# Side-chain preferences of a minibinder against a PBP family phospholipid-binding protein

The surface that the binder covers on its target, a phospholipid-binding protein of the PBP family, consists mostly of loops, with a few strand residues among them. It mixes cysteine, proline and aromatic side chains with several arginines and aspartates. The binder is a 65-residue miniprotein.

Target sequence: MRRGNWLGTVVTAAVVALTAGCGGASGTPAASAAPTPGASGAIRVTSPAFGDGGTVPRRFTCDGANESPPLRLSGVPGDAAELVVLAEDPDAASGTFVHWLMWGVDPHEATLGAGAVPKGAVQGRNGFGQRRYGGPCPPVGKPHHYVFSVLAADERLHLPGDATVDAVRRALAGHTVGSGTLVGRYGRTG

Starting design: MKKFNAVMMVLDPDDKEEDDRNRRYVRKKQFDGVEAESGKEALKILRAKEGDSKRIGFELSEVKD

All structures and binding outcomes here are computed predictions, not experimental measurements. Each variant is made from the best design so far and compared with it.

## 1. M9->F

Carrying M9->F, the complex is predicted to be less stable than with the starting design, so the edit is dropped. In the binder's first strand, M9 rests against target C62, F128 and C137. A rigid ring may fit there less easily than flexible methionine, but the variant cannot be placed reliably enough to tell.

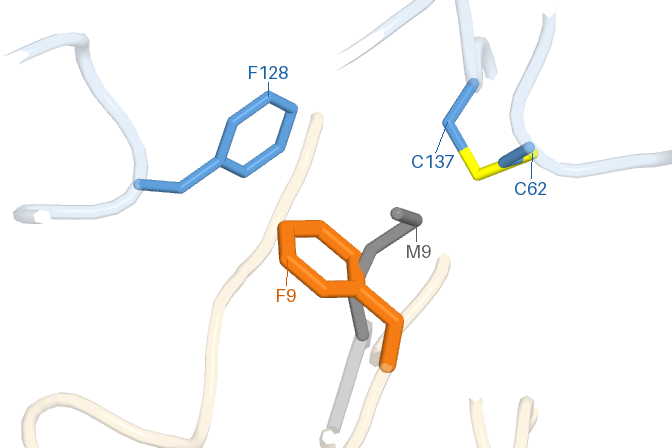
Binder edit M9->F, with the old side chain gray, the new one orange, and target C62, F128 and C137 blue. Each close-up shows one of several predicted models, with close polar atoms joined by dashes; the text counts only contacts that most of the models share.

## 2. N22->L and Y25->F

The N22->L, Y25->F variant is predicted to bind far better and becomes the best design so far. In the binder's loop, L22 keeps the backbone hydrogen bond to target R132 and adds packing against R131, whose aliphatic stem plausibly suits leucine. In the second strand, F25 gives up tyrosine's hydrogen bonds to target F128 and Q130, yet still lies against both and keeps its backbone bond to N66. Binder V7 also gains contact with target C137, and binder R27 with target C62. Better nonpolar packing may explain the gain, though neither edit is isolated.

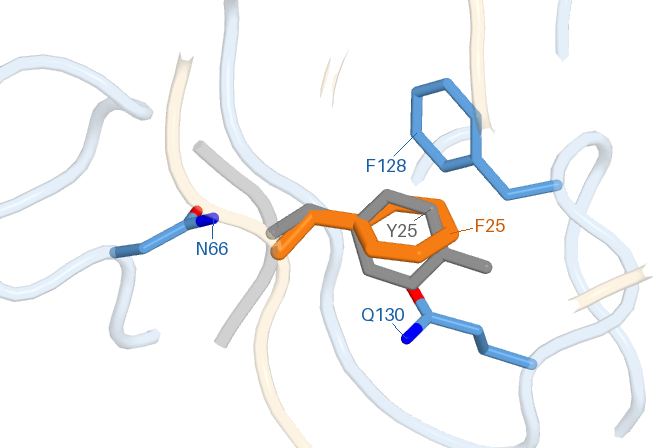
Binder edit Y25->F beside target N66, F128 and Q130.

## 3. R21->D and R27->P

The modelled interface with R21->D and R27->P is far better, and both edits are carried forward. Binder R21 holds a positive charge near target R131; aspartate keeps the backbone bond to that residue and forms a salt bridge with target R125. In the second strand, P27 retains packing against target C62, C137 and R188, losing both the salt bridge to D63 and the like charge near R188. Binder V7 slips away from target C137. Relief of repulsion on an arginine-rich surface probably outweighs the losses.

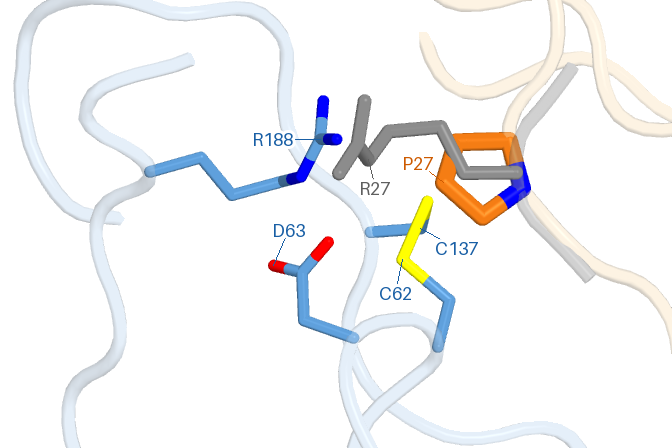
Binder edit R27->P among target C62, D63, C137 and R188.

## 4. L22->V and G39->E

With L22->V and G39->E, the computed complex is far less stable, and the pair is discarded. Beforehand, binder L22 leans on target R131, while G39, in the binder's helix, grazes target A93 and S94. The new contacts are uncertain. Valine may be too short, or glutamate may crowd a spot where glycine needs little room.

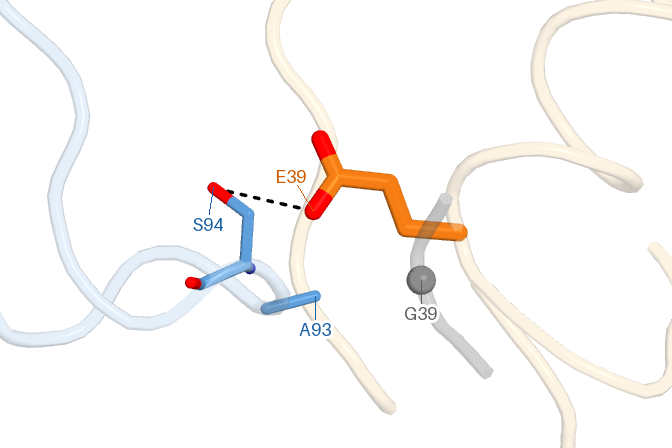
Binder edit G39->E near target A93 and S94.

## 5. F4->L and F25->I

The F4->L, F25->I variant is expected to bind worse and is dropped. In the binder's first strand, L4 only brushes target A93, against which phenylalanine packs. Binder I25 keeps the contacts with target N66 and F128 but loses Q130, and binder K40 leaves target S94. Both aliphatic replacements seem to cover less surface than the rings, and either could be responsible.

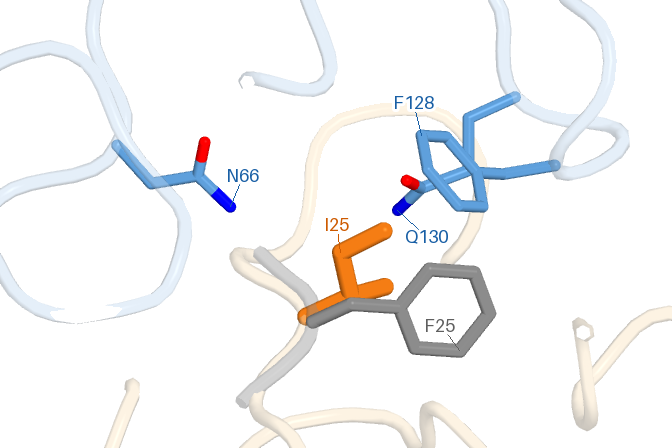
Binder edit F25->I with target N66, F128 and Q130.

## 6. E59->P

The predicted interface for E59->P is worse, so glutamate stays. In the binder's third strand, E59 sits near the like charge of target D89, but it touches C137 and P138 and hydrogen-bonds to Y146 and the C137 backbone. Proline trades all this for contact with target F128, while binder M9 gains target C62. Removing the charge apparently does not repay the lost hydrogen bonds, and proline may also strain the strand.

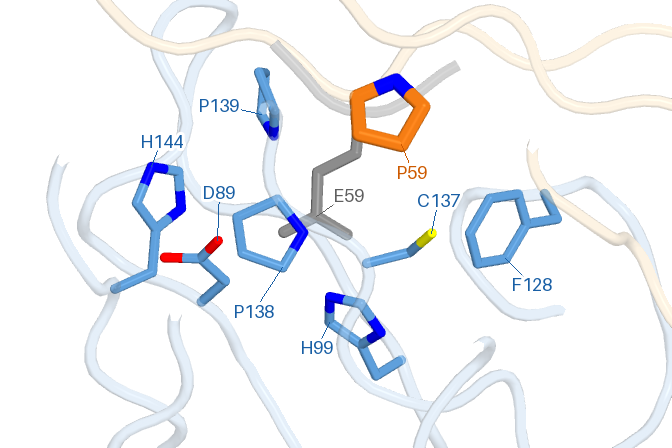
Binder edit E59->P amid target residues including D89, F128, C137 and P138.

## 7. E59->Q

Carrying E59->Q, the complex is predicted to be more stable, making this the best design so far. Glutamine has glutamate's reach without its charge near target D89. It lies against target F97, F128 and C137, and a hydrogen bond to H99 replaces the earlier ones, although binder N5 loses its packing against target P139. Taken with proline, this suggests that neutrality helps when the side chain can still form hydrogen bonds.

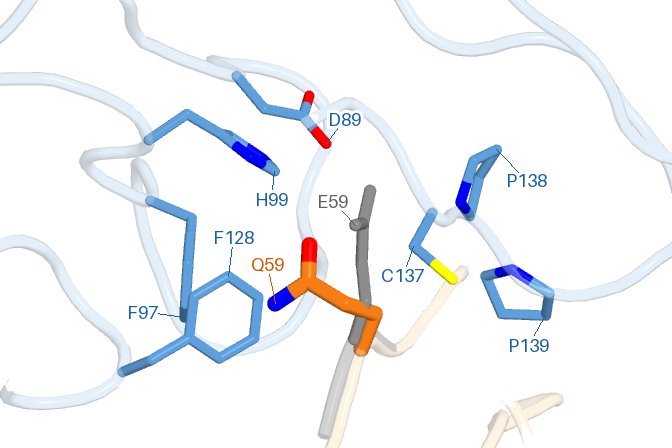
Binder edit E59->Q amid target residues including D89, F97, H99, F128 and C137.

## 8. Q30->L and Q59->D

The Q30->L, Q59->D variant is predicted to bind far worse and is set aside. No trustworthy arrangement emerges, so only the old contacts offer clues. In the second strand, binder Q30 covers target P139 and V140 and hydrogen-bonds to the V140 backbone, which a leucine side chain cannot do. Binder D59 would restore negative charge near target D89, with less reach than glutamine.

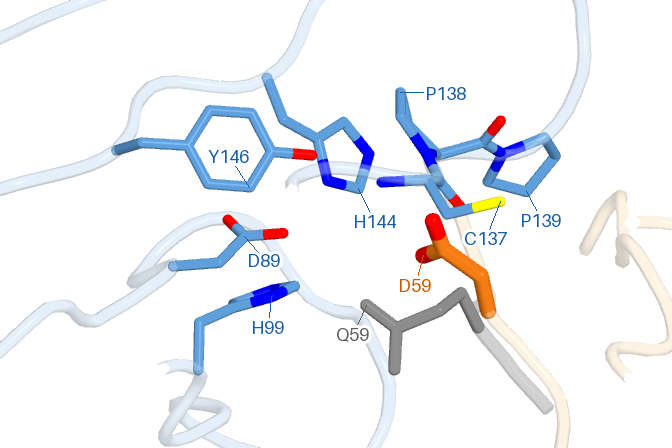
Binder edit Q59->D, laid onto the earlier design's pose, with target residues including D89, H99, C137 and Y146.

## 9. D20->H and L60->M

The computed interface for D20->H and L60->M is about equal to that of the best design so far, which is retained. In the binder's loop, H20 and R23 lack the earlier backbone bonds to target Q130, and binder F25 loses its bond to target N66. Binder M60, in the third strand, preserves the backbone pairing with target A93, which needs no particular side chain. The contacts do not explain why the losses cost so little.

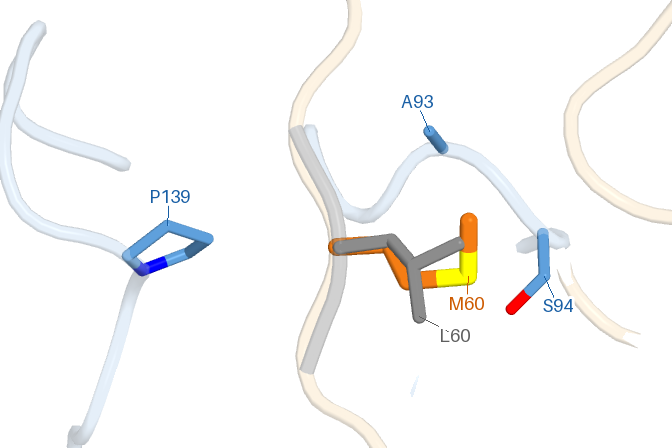
Binder edit L60->M near target A93, S94 and P139.

## 10. V7->Y and F25->W

With V7->Y and F25->W, the modelled complex is far less stable, and neither edit is kept. Binder V7, in the first strand, normally meets target P139, and binder F25 meets target F128 and Q130. Either larger ring could overfill its site, but this remains a guess because the variant's placement is unreliable.

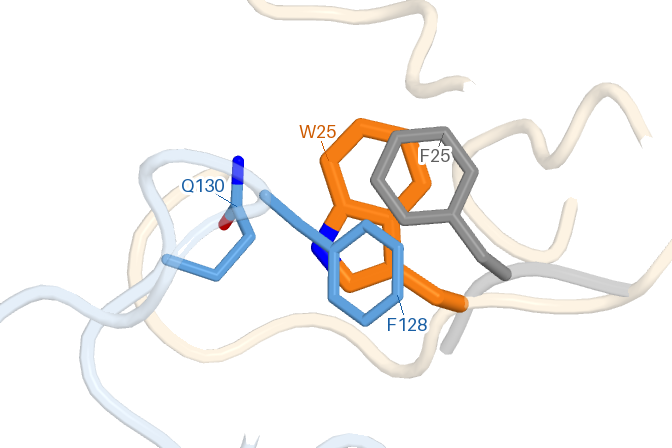
Binder edit F25->W beside target F128 and Q130.

## 11. F4->Y and E62->Q

The F4->Y, E62->Q variant brings no clear gain or loss in predicted binding and is not adopted. Binder Y4 rests on target A93 as phenylalanine does, and binder position 62, in the third strand, skims A93 with either side chain. Neither the added hydroxyl nor the lost charge seems to matter much.

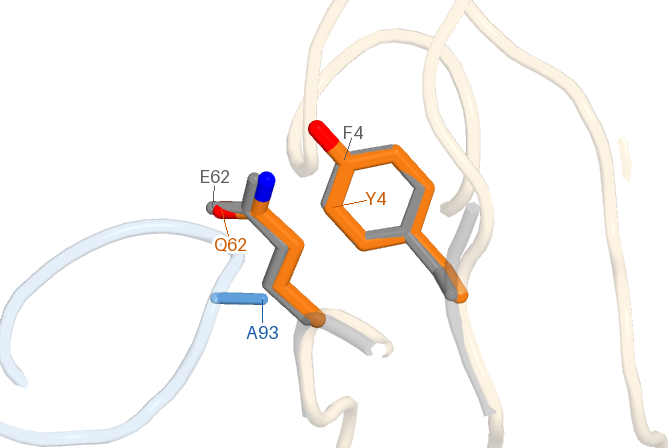
Binder edits F4->Y and E62->Q around target A93.

## 12. D20->E and L43->P

The predicted interface for D20->E and L43->P is about as good as before, and the best design so far stands. Binder E20 keeps the backbone bond to target Q130. In the helix, P43 loses leucine's faint contact with target S94, as K40 loses its packing there. Binder N5 gains contact with target P139 and binder D21 a backbone bond to target Q130, while binder R24 nears the like charge of target R132. These shifts may roughly cancel.

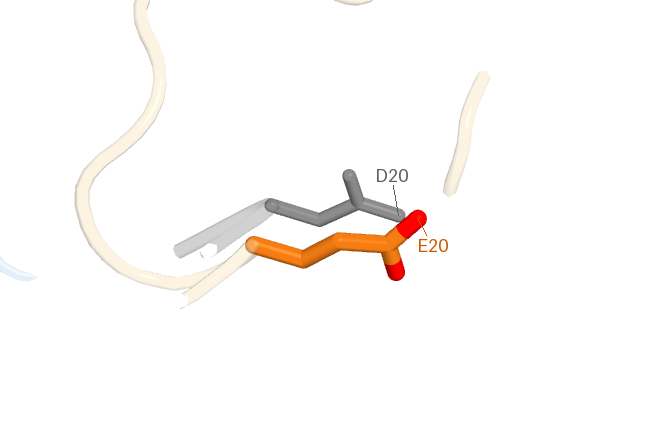
Binder edit D20->E, with no target residue close enough to be drawn.

## 13. N5->H and F25->N

Carrying N5->H and F25->N, the complex is expected to be far less stable, so both are rejected. In the first strand, binder N5 has only glancing contact with target P139 and V140, and histidine has none that persists. Binder N25 loses the packing against target F128 and the backbone bond to N66, merely grazing target W6 and Q130. Binder K40 also leaves target S94. Loss of the ring is the likelier cause, though it is not tested alone.

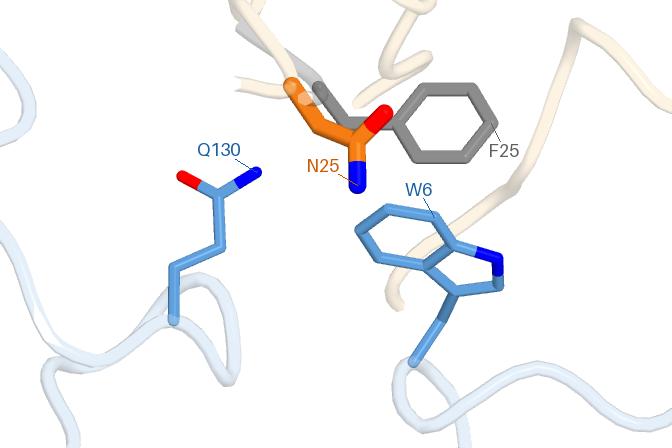
Binder edit F25->N, with the old binder laid onto the new pose, near target W6 and Q130.

## 14. V7->L and E62->R

The V7->L, E62->R variant is predicted to bind about equally well and is not carried forward. Binder L7 keeps contact with target P139 and extends to C137, without evident benefit. Binder position 62 remains at the fringe of target A93, which may be why reversing its charge is tolerated.

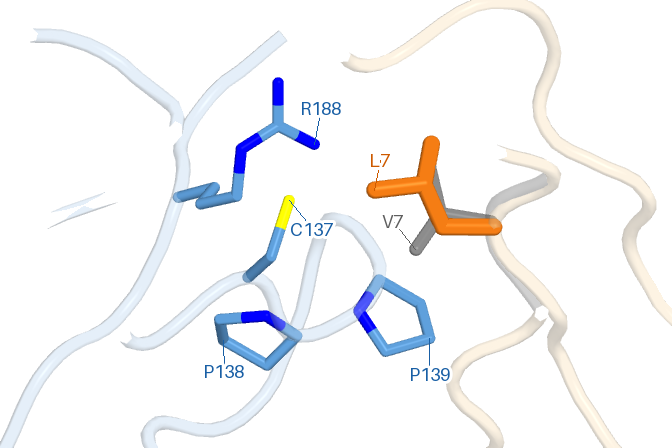
Binder edit V7->L near target C137, P138, P139 and R188.

## 15. M9->F and L22->D

The modelled interface with M9->F and L22->D is far worse, and the pair is dropped. Binder F9 keeps target F128 but exchanges C137 for F97. Binder D22 holds the backbone bond to target R132 but loses the packing against R131. Backbone bonds from binder D21 and F25 to target R131 and N66 disappear, and binder Q59 leaves target F128 while gaining a hydrogen bond to D89. M9->F alone is unfavorable in the starting design, so it probably contributes, and the loss of leucine may add to the cost.

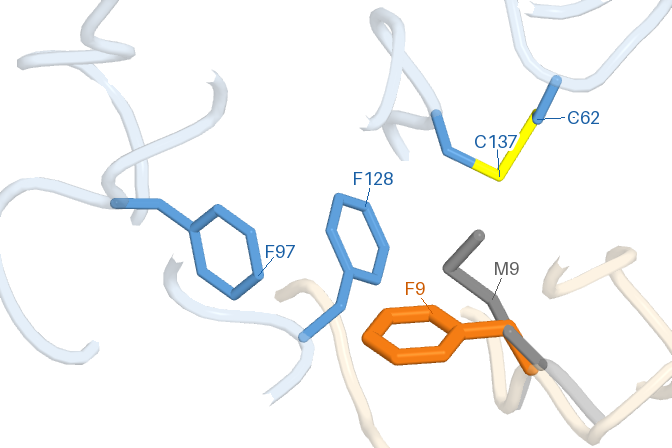
Binder edit M9->F among target C62, F97, F128 and C137.

## The best design and what the target favors

Variant 7 is the best overall and is predicted to bind far better than the start, with a confidently modelled interface. It carries R21->D, N22->L, Y25->F, R27->P and E59->Q.

Final design: MKKFNAVMMVLDPDDKEEDDDLRRFVPKKQFDGVEAESGKEALKILRAKEGDSKRIGFQLSEVKD

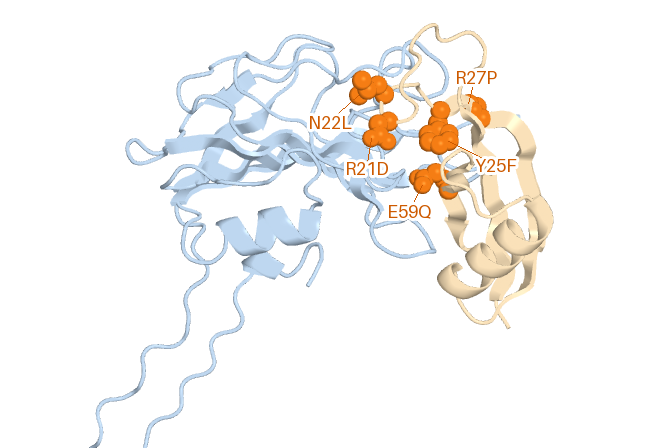
The whole final complex, with the target pale blue, the binder pale orange, and side chains that differ from the start as orange spheres.

The predictions favor a nonpolar center in which binder M9, F25 and P27 together cover target C62, F128 and C137. Beside it, binder position 59 does best with a long, neutral, hydrogen-bonding side chain, glutamine. Facing target R125 and R131, the favored binder loop has aspartate at 21 for salt bridges and leucine at 22 for packing. Binder Q30, L60 and S61 add hydrogen bonds to target V140, A93 and H144, respectively. Only binder positions 9 and 59 are tested singly, so the other preferences rest on paired edits.

Binder positions 20, 43, 60 and 62 appear tolerant, as do 4 with phenylalanine or tyrosine and 7 with valine or leucine. The predictions argue against arginine at 21 and 27, an acid or proline at 59, and phenylalanine at 9. More tentatively, they disfavor valine or aspartate at 22, and either removing the ring at 25 or enlarging it to tryptophan.